# Designing a minibinder against a heptose bisphosphate phosphatase

The target is D,D-heptose 1,7-bisphosphate phosphatase from Desulfobacterales, an enzyme that removes a phosphate from a seven-carbon sugar. The binding site consists mostly of loops, with short stretches of helix, and mixes aromatic side chains with polar and charged ones.

Target sequence: MPITTVFIDRDGVINQDSPHYIKTVDEFHFLPRSPEAFALLKAHGLSAMVITNQSVIGRGWVTRKTLSAIFDKMTAGIEAAGGSVDGIFFCPHTPDDGCACRKPKPGLIHDACNTHGIDPASSAMIGDSAKDILCGKAAGCAATVLVRTGTPDKALAALDAEGQRPDHVADTLFDAVRWVLDTLGS

The binder is a helical protein of 70 residues, with this starting sequence: QSPEVRKKLAGFAEEFRKAFEEYKKTGDKKVLFKVQDKYILSNEEMELVKKQLGLEEELKELEKILKEDK

Co-folded model of the target and the binder:
């Protein structure tokens, strides 16, 4: 089944992560070549959907207005590089809220699939943490890719404890997208 | 540093030290989050607290907690 859609985590994949989270527009900084990865997907006719846990909302640290402004900065930078963001799905909850959407639960991917008519078996999930890989597997994504721009040793150890592995480990989002296109594209 | 920022950072540091001692004793990470909720430091302000107010090890522990909750 040809890949039509890539689900992409935000923090530690598109932008540099922070141990105290991303709370303002000024704290959002692209990792190298992240906008170009979206441009590469667009050039090959694949949709790109952002899938992100944003507990900063449920914690009251960030307003929805500020989160929207951060997403606008992200989208604008991607568009300036010739890419597009075809959807943004986020979980506003803390881990203790018991919601259905927070990764590793597949709810955000299911929502994206329902909204955009996506078969998860025609998709890949790219993330920097075990939660992302487990989310993609739980949703039935055809492939899961771990990027090394987060904390890859911790992510792999957590996956090993679950008896799981990503289908590929890439250095960056750009490299992950290239792998998806080269390996799963037709 | 403005006097307002110095007062904010000193207030955070005082309350966080007390909360961290309670956290060490009880394991209740929510006492740390309550201090964060009250002060909501920027990432730049958090670095100042680490380096200038003697909380580097305590805030590294908070960072581990926050990473698991990301």
């Amino acid at each position: 089944m040809p890949i039509t859609t890539v689900f992409i985590d935000r923090d530690g994949v598109i932008n540099q992560d922070s141990p105290h989270y991303i709370k303002t527009v000024d704290e959002f900084h692209f990792l190298p070549r992240s906008p170009e990865a979206f441009a590469l997907l667009k050039a090959h006719g694949l949709s790109a959907m952002v899938i992100t846990n944003q507990s900063v909302i449920g914690r009251g640290w960030v307003t929805r207005k500020t989160l929207s402004a951060i997403f606008d900065k992200m989208t604008a930078g991607i568009e300036a590089a010739g890419g597009s963001v075809d959807g943004i799905f986020f979980c506003p909850h803390t881990p203790d809220d018991g919601c259905a959407c927070r990764k590793p639960k597949p709810g955000l991917i299911h929502d994206a699939c329902n909204t955009h008519g996506i078969d998860p078996a025609s998709s890949a999930m790219i993330g920097d943490s075990a939660k992302d890989i487990l989310c993609g597997k739980a949703a039935g994504c055809a492939a899961t890719v771990l990027v090394r721009t987060g904390t890859p040793d911790k992510a792999l150890a957590a996956l090993d404890a679950e008896g799981q592995r990503p289908d590929h480990v890439a250095d960056t989002l750009f490299d992950a997208v290239r792998w998806v296109l080269d390996t799963l594209g037709s | 540093q403005s006097p307002e920022v110095r007062k904010k950072l000193a207030g955070f540091a005082e309350e966080f030290r007390k909360a961290f001692e309670e956290y060490k004793k009880t394991g209740d990470k929510k006492v740390l989050f309550k201090v964060q909720d009250k002060y909501i430091l920027s990432n730049e302000e958090m670095e100042l607290v680490k380096k200038q107010l003697g909380l580097e090890e305590e805030l590294k522990e908070l960072e581990k907690i926050l990473k698991e909750d990301k």

Every structure and binding outcome described here is computed, not measured. Each variant carries substitutions in the binder and is compared with the reference, the best design up to that point. The starting design is the first reference.

## The surface around target His20

The first variant changes glutamate 63 to aspartate and leucine 66 to methionine, both in helix 4. In silico, its affinity declines relative to the reference. Binder Glu63 normally rests against target Pro19 and His20 and hydrogen bonds to the histidine, while binder Leu66 lies against target His20, Tyr21 and Trp61. The variant cannot be placed reliably, so its contacts are unknown. Aspartate, one carbon shorter, may fail to reach His20, but either substitution could be responsible. Neither is kept.

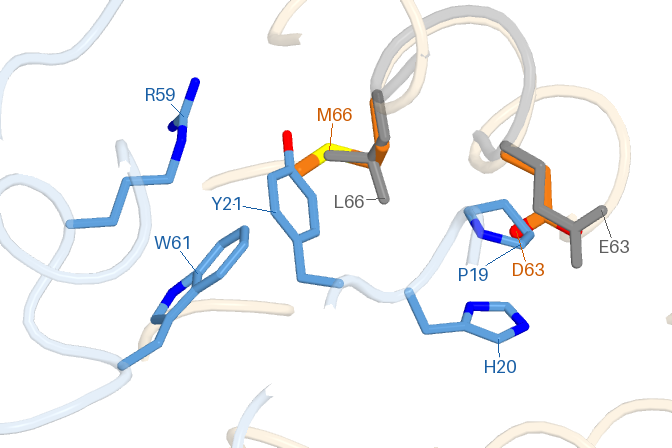
Leucine 66 to methionine and glutamate 63 to aspartate, with old side chains in gray, new ones in orange, and target Pro19, His20, Tyr21, Arg59 and Trp61 in blue. Throughout, dashed lines are the polar contacts of just the one model drawn; some don't hold up in repeat predictions, and the text doesn't count them.

Next to be evaluated are serine 42 to glycine, glutamate 63 to aspartate and leucine 66 to phenylalanine, and the result is predicted to be a far looser binder. Binder Ser42, in the loop before helix 3, only grazes target Glu27. No dependable model of the complex emerges. Glycine may loosen the loop, and phenylalanine may crowd the target rings that accommodate leucine. The reference stands.

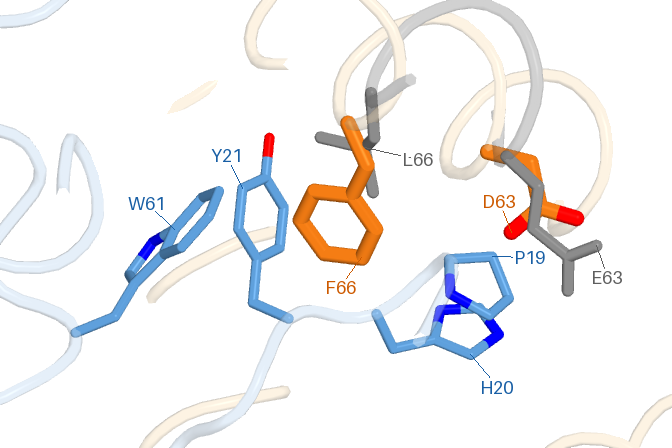
Leucine 66 to phenylalanine and glutamate 63 to aspartate, beside target Pro19, His20, Tyr21 and Trp61.

Changing leucine 41 to isoleucine, methionine 46 to glycine and glutamate 63 to asparagine is expected to leave the binder holding the target much less tightly. In the reference, loop residue Leu41 brushes target Lys23, and Met46 in helix 3 leans on target His20. The variant's binding mode is uncertain, but it alters two side chains that meet this histidine, and glycine also tends to destabilize helices. It is set aside.

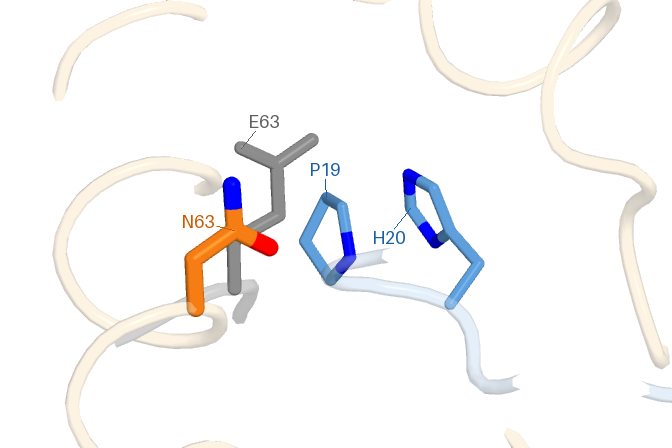
Glutamate 63 to asparagine, with target Pro19 and His20.

With methionine 46 to isoleucine and glutamate 63 to glutamine, computed affinity falls steeply, and the reference is unchanged. Glutamine keeps the length of glutamate but loses its charge, which may matter for the hydrogen bond to target His20. There is no trustworthy structure in which to check this. Every variant so far replaces binder Glu63, which casts suspicion on that position without isolating it.

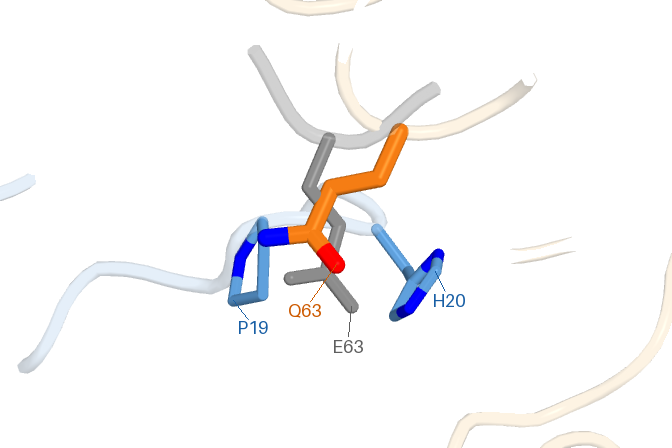
Glutamate 63 to glutamine, next to target Pro19 and His20.

## The junction of binder helices 2 and 3

Glutamine 36 to tryptophan is evaluated with serine 42 to threonine, giving a looser binder in the prediction. Binder Gln36, in helix 2, sits against target Trp61. A second tryptophan could in principle stack there, but the variant finds no convincing placement. The indole may be too bulky, or the branched threonine may disturb the loop. Both are discarded.

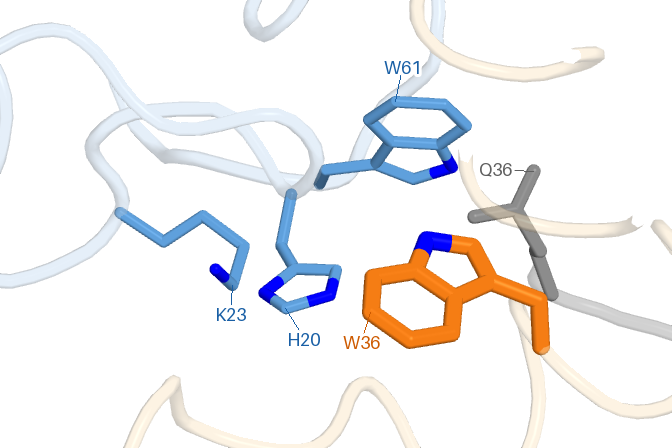
Glutamine 36 to tryptophan, among target His20, Lys23 and Trp61.

Together, glutamine 36 to serine, aspartate 37 to arginine and asparagine 43 to glutamate are predicted to weaken binding greatly. Binder Asp37 hydrogen bonds to target Trp61. Binder Asn43, at the start of helix 3, hydrogen bonds to target Ser18, Lys23 and Glu27 and to the backbone of Tyr21. The new contacts cannot be determined, but glutamate lacks the donor group of an amide and would bring negative charge near Glu27, so it plausibly disrupts this network. The reference stays.

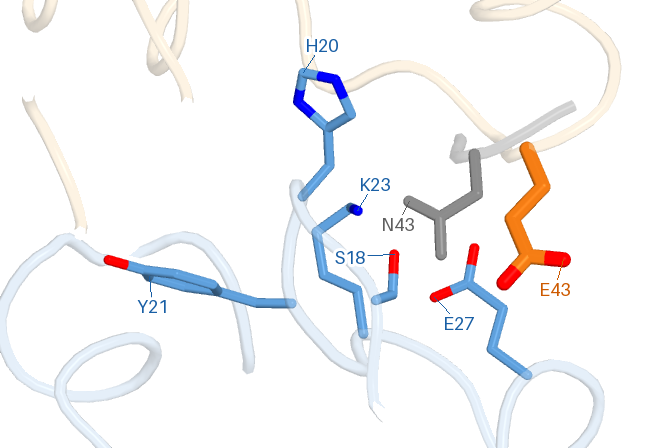
Asparagine 43 to glutamate, with the variant laid onto the earlier design's pose beside target Ser18, His20, Tyr21, Lys23 and Glu27.

## The binder's C-terminal region

For glutamate 63 to alanine, leucine 66 to valine and lysine 70 to glutamate, modelled affinity drops below that of the reference. Lys70, the binder's terminal residue, lies against target Asp11, Asp17 and Tyr21 and forms a salt bridge with Asp17. Reversing its charge would likely turn attraction into repulsion, while the two smaller side chains would cover less of target His20. The complex is too uncertain to confirm either idea, and the variant is dropped.

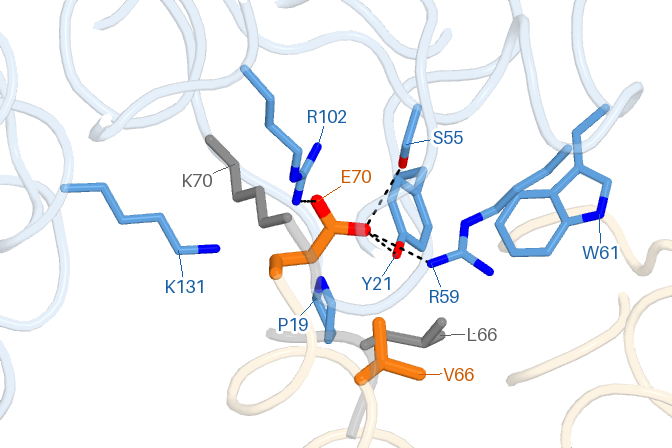
Lysine 70 to glutamate and leucine 66 to valine, with target residues including Tyr21, Trp61, Arg102 and Lys131.

The next pair is leucine 66 to tyrosine and aspartate 69 to tryptophan, and the resulting binder is predicted to be far looser. Binder Asp69, at the end of helix 4, forms a salt bridge with target Arg59 and touches Pro95. Tryptophan cannot supply that charge, and two large rings may be hard to fit, although no reliable structure shows where they go. Neither is retained.

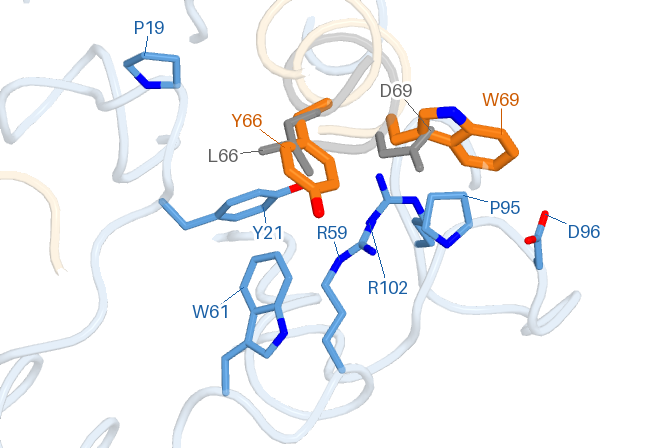
Aspartate 69 to tryptophan and leucine 66 to tyrosine, with target residues including Tyr21, Arg59, Trp61 and Pro95.

Changing glutamine 36 to methionine, methionine 46 to asparagine and lysine 67 to glutamate is expected to make binding much tighter. Binder Met36 and Asn46 keep their predecessors' contacts with target Trp61 and His20, respectively. Binder Lys67 hydrogen bonds to target Thr151 but sits near the like charge of Lys154, whereas Glu67 only skims target Lys131 and Lys154. Relief of repulsion may help, as may a more hydrophobic partner for Trp61, but the effects cannot be separated.

Elsewhere, binder Phe33 settles against target Arg59 and Trp61, and the backbone of binder Leu41 bonds to target Lys23. Binder Leu66 loses its Trp61 contact and its backbone bond to Tyr21, and binder Asp69 leaves Pro95. This variant becomes the reference.

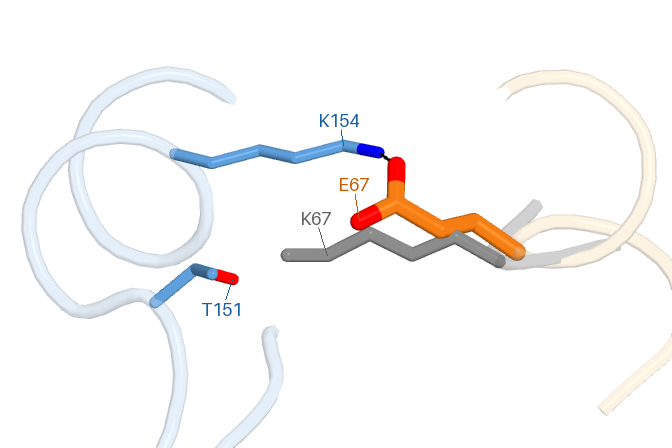
Lysine 67 to glutamate, near target Thr151 and Lys154.

With aspartate 69 to tyrosine and lysine 70 to aspartate, affinity in silico declines. In the new reference, binder Asp69 hydrogen bonds to target Tyr21 and Ser55 as well as pairing with Arg59. Tyr69 instead lies against target Arg59, Pro95 and Asp96, hydrogen bonding to the last. Binder Asp70 takes over the old aspartate's partners and adds a salt bridge to target Arg102. However, the salt bridge to target Asp17 disappears, as do the contacts of binder Phe33. Moving the acid along the chain apparently does not repay these losses, and the reference stands.

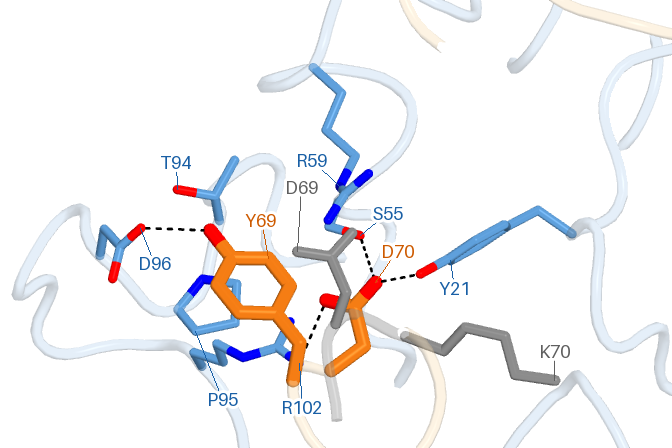
Lysine 70 to aspartate and aspartate 69 to tyrosine, with target residues including Tyr21, Ser55, Arg59, Asp96 and Arg102.

Leucine 9 to isoleucine and lysine 64 to glutamate are evaluated together, and the result is a tighter binder in the prediction. Position 9, in helix 1, makes no lasting target contact with either side chain. Lys64 in helix 4 makes none either, but Glu64 forms a salt bridge with target Lys154. That pairing is the likelier explanation, although an effect of Ile9 on the fold cannot be excluded. Both are carried into the new reference.

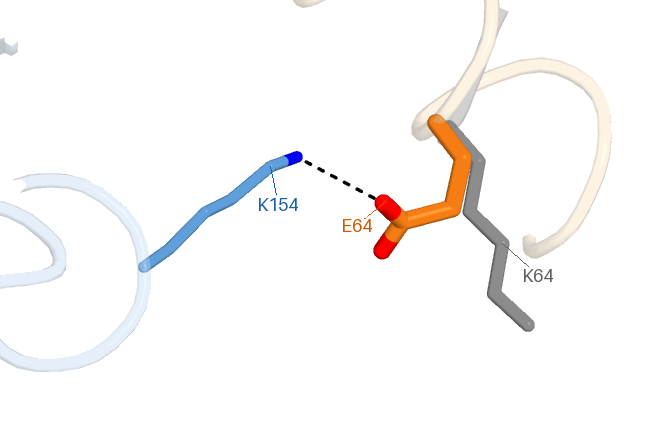
Lysine 64 to glutamate, with target Lys154.

## Packing across the interface

Changing asparagine 46 to tyrosine and aspartate 69 to tryptophan is predicted to leave the binder less tightly bound. Binder Tyr46 still meets target His20, but binder Glu63 loses both its packing and its hydrogen bond there. Binder Trp69 keeps the backbone bonds to target Ser55 and Arg102 and rests on Thr94, Pro95 and Asp96, while giving up the carboxylate's interactions. Gains elsewhere, including a salt bridge from binder Asp37 to target Arg59, seem not to compensate. The variant is rejected.

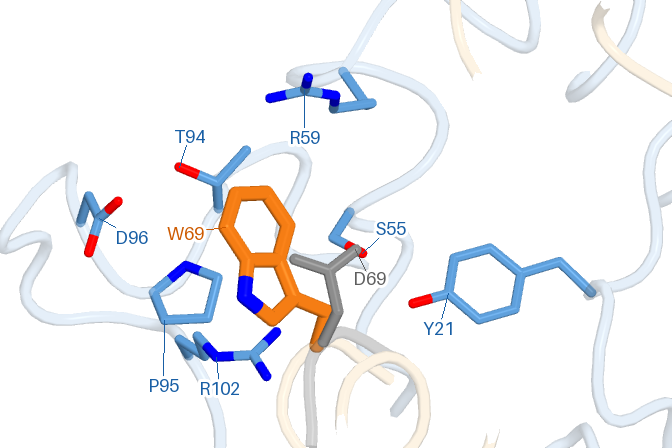
Aspartate 69 to tryptophan, with target Tyr21, Ser55, Arg59, Thr94, Pro95, Asp96 and Arg102.

For leucine 41 to tryptophan and glutamate 67 to phenylalanine, computed affinity is lower than that of the reference. Binder Trp41 loses the backbone hydrogen bond to target Lys23 and hardly reaches that residue. Binder Glu67 lies near the like charge of target Asp17 in the reference, whereas Phe67 rests against target Lys154. Binder Glu68 also gains a backbone bond to target Lys131. The lost loop bond, or the removal of an acid near the target's lysines, may outweigh these gains. Neither substitution is kept.

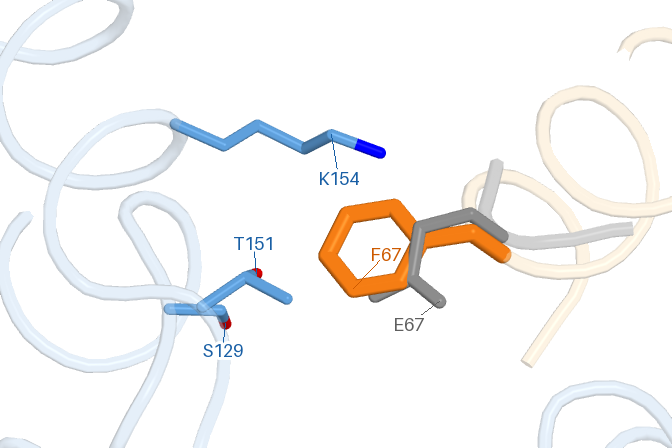
Glutamate 67 to phenylalanine, beside target Ser129, Thr151 and Lys154.

Methionine 36 to alanine with aspartate 37 to valine is expected to loosen binding. Alanine gives up the packing against target Trp61, and its backbone bonds to target His20 instead. Valine touches target Tyr21, Lys23 and Trp61 but cannot reproduce aspartate's hydrogen bond to the tryptophan. The binder appears to shift: its Ile40 moves from target Trp61 to Glu27, and its Leu41 and Asn43 lose bonds to target Lys23 and Ser18, respectively. The original pair may therefore help hold helix 2 in register, and it stays.

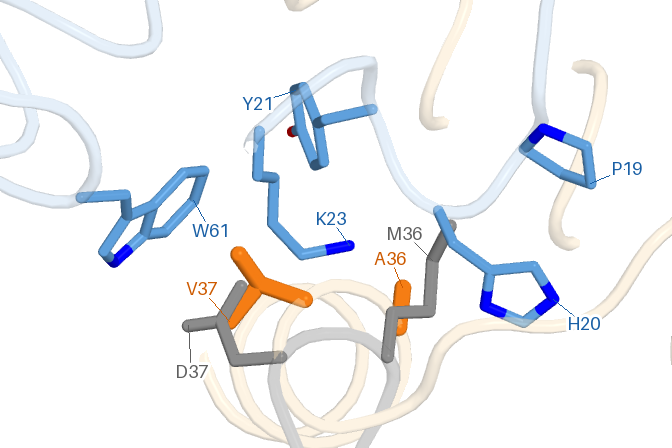
Aspartate 37 to valine and methionine 36 to alanine, with the old binder laid onto the new pose near target Pro19, His20, Tyr21, Lys23 and Trp61.

With leucine 41 to valine and asparagine 46 to isoleucine, affinity in silico improves, and the variant becomes the reference. Binder Val41 preserves the backbone bond to target Lys23, and Ile46 still lies against target His20, while binder Asn43 loses its bond to Lys23. These contacts do not explain the gain, though a nonpolar side chain may suit the histidine ring. Ile46 also appears in the much weaker variant carrying Gln63, which adds to the suspicion that losing Glu63 is the problem there, although the backgrounds differ.

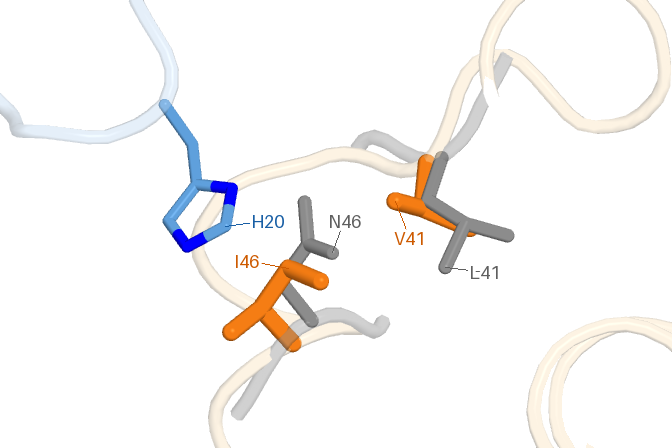
Asparagine 46 to isoleucine and leucine 41 to valine, with target His20.

Methionine 36 to tryptophan is evaluated with aspartate 69 to tryptophan, and the modelled binder is far looser than the reference. It has no well-defined position on the target. The substitutions replace a flexible partner for target Trp61 with a rigid ring and remove the acid that engages target Tyr21, Ser55 and Arg59. Each tryptophan also occurs earlier in a weaker variant, so both may contribute, and neither is adopted.

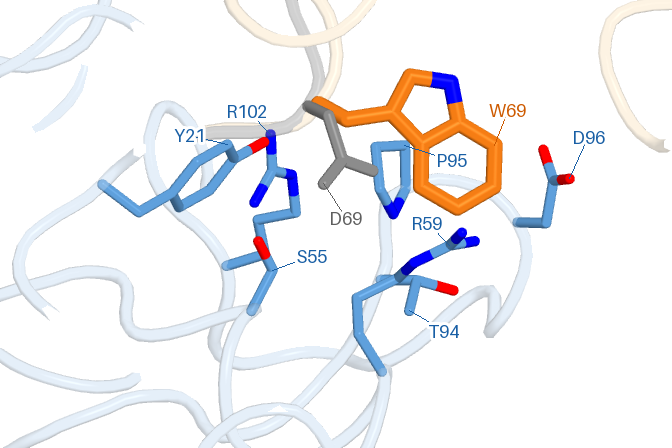
Aspartate 69 to tryptophan, among target residues including Tyr21, Ser55, Arg59 and Arg102.

## The interface as a whole

The best design carries leucine 9 to isoleucine, glutamine 36 to methionine, leucine 41 to valine, methionine 46 to isoleucine, lysine 64 to glutamate and lysine 67 to glutamate. It is predicted to bind far more tightly than the starting design, and its interface is modelled with confidence.

Final sequence: QSPEVRKKIAGFAEEFRKAFEEYKKTGDKKVLFKVMDKYIVSNEEIELVKKQLGLEEELKELEEILEEDK

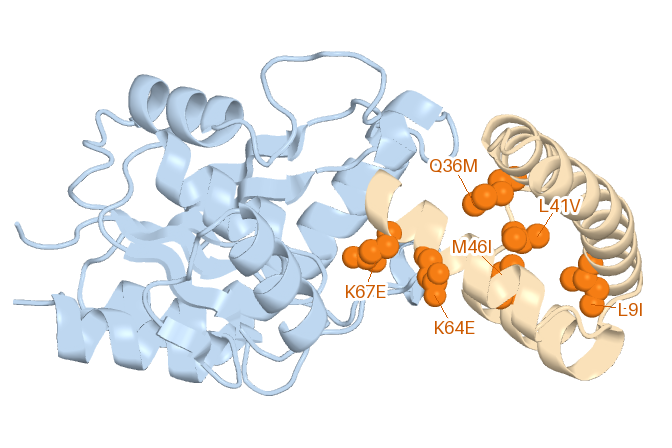
The whole final complex, with the target in pale blue, the binder in pale orange and the side chains that differ from the start as orange spheres.

The predictions favor a binder that covers target His20, Tyr21 and Trp61 and surrounds this packing with matched polar groups. Binder Phe33, Met36 and Ile40 give Trp61 a nonpolar surface, and Asp37 gives it a hydrogen bond. Binder Ile46 and Glu63 meet His20, and Leu66 meets Tyr21. The small amide of binder Asn43 links target Ser18, Tyr21 and Glu27, while an aliphatic residue at position 41 allows a backbone bond to target Lys23.

At the binder's C-terminal end, the predictions favor complementary charges: Asp69 for target Arg59, Lys70 for target Asp17, and acids in place of lysines at positions 64 and 67, near target Lys154. They disfavor replacing binder Glu63, Asp37 or Asn43, making position 70 acidic, shrinking position 36, and putting large aromatic side chains at positions 36, 41, 46, 66, 67 or 69. Because every variant combines substitutions, each of these preferences is an inference, firmest where it recurs in several variants.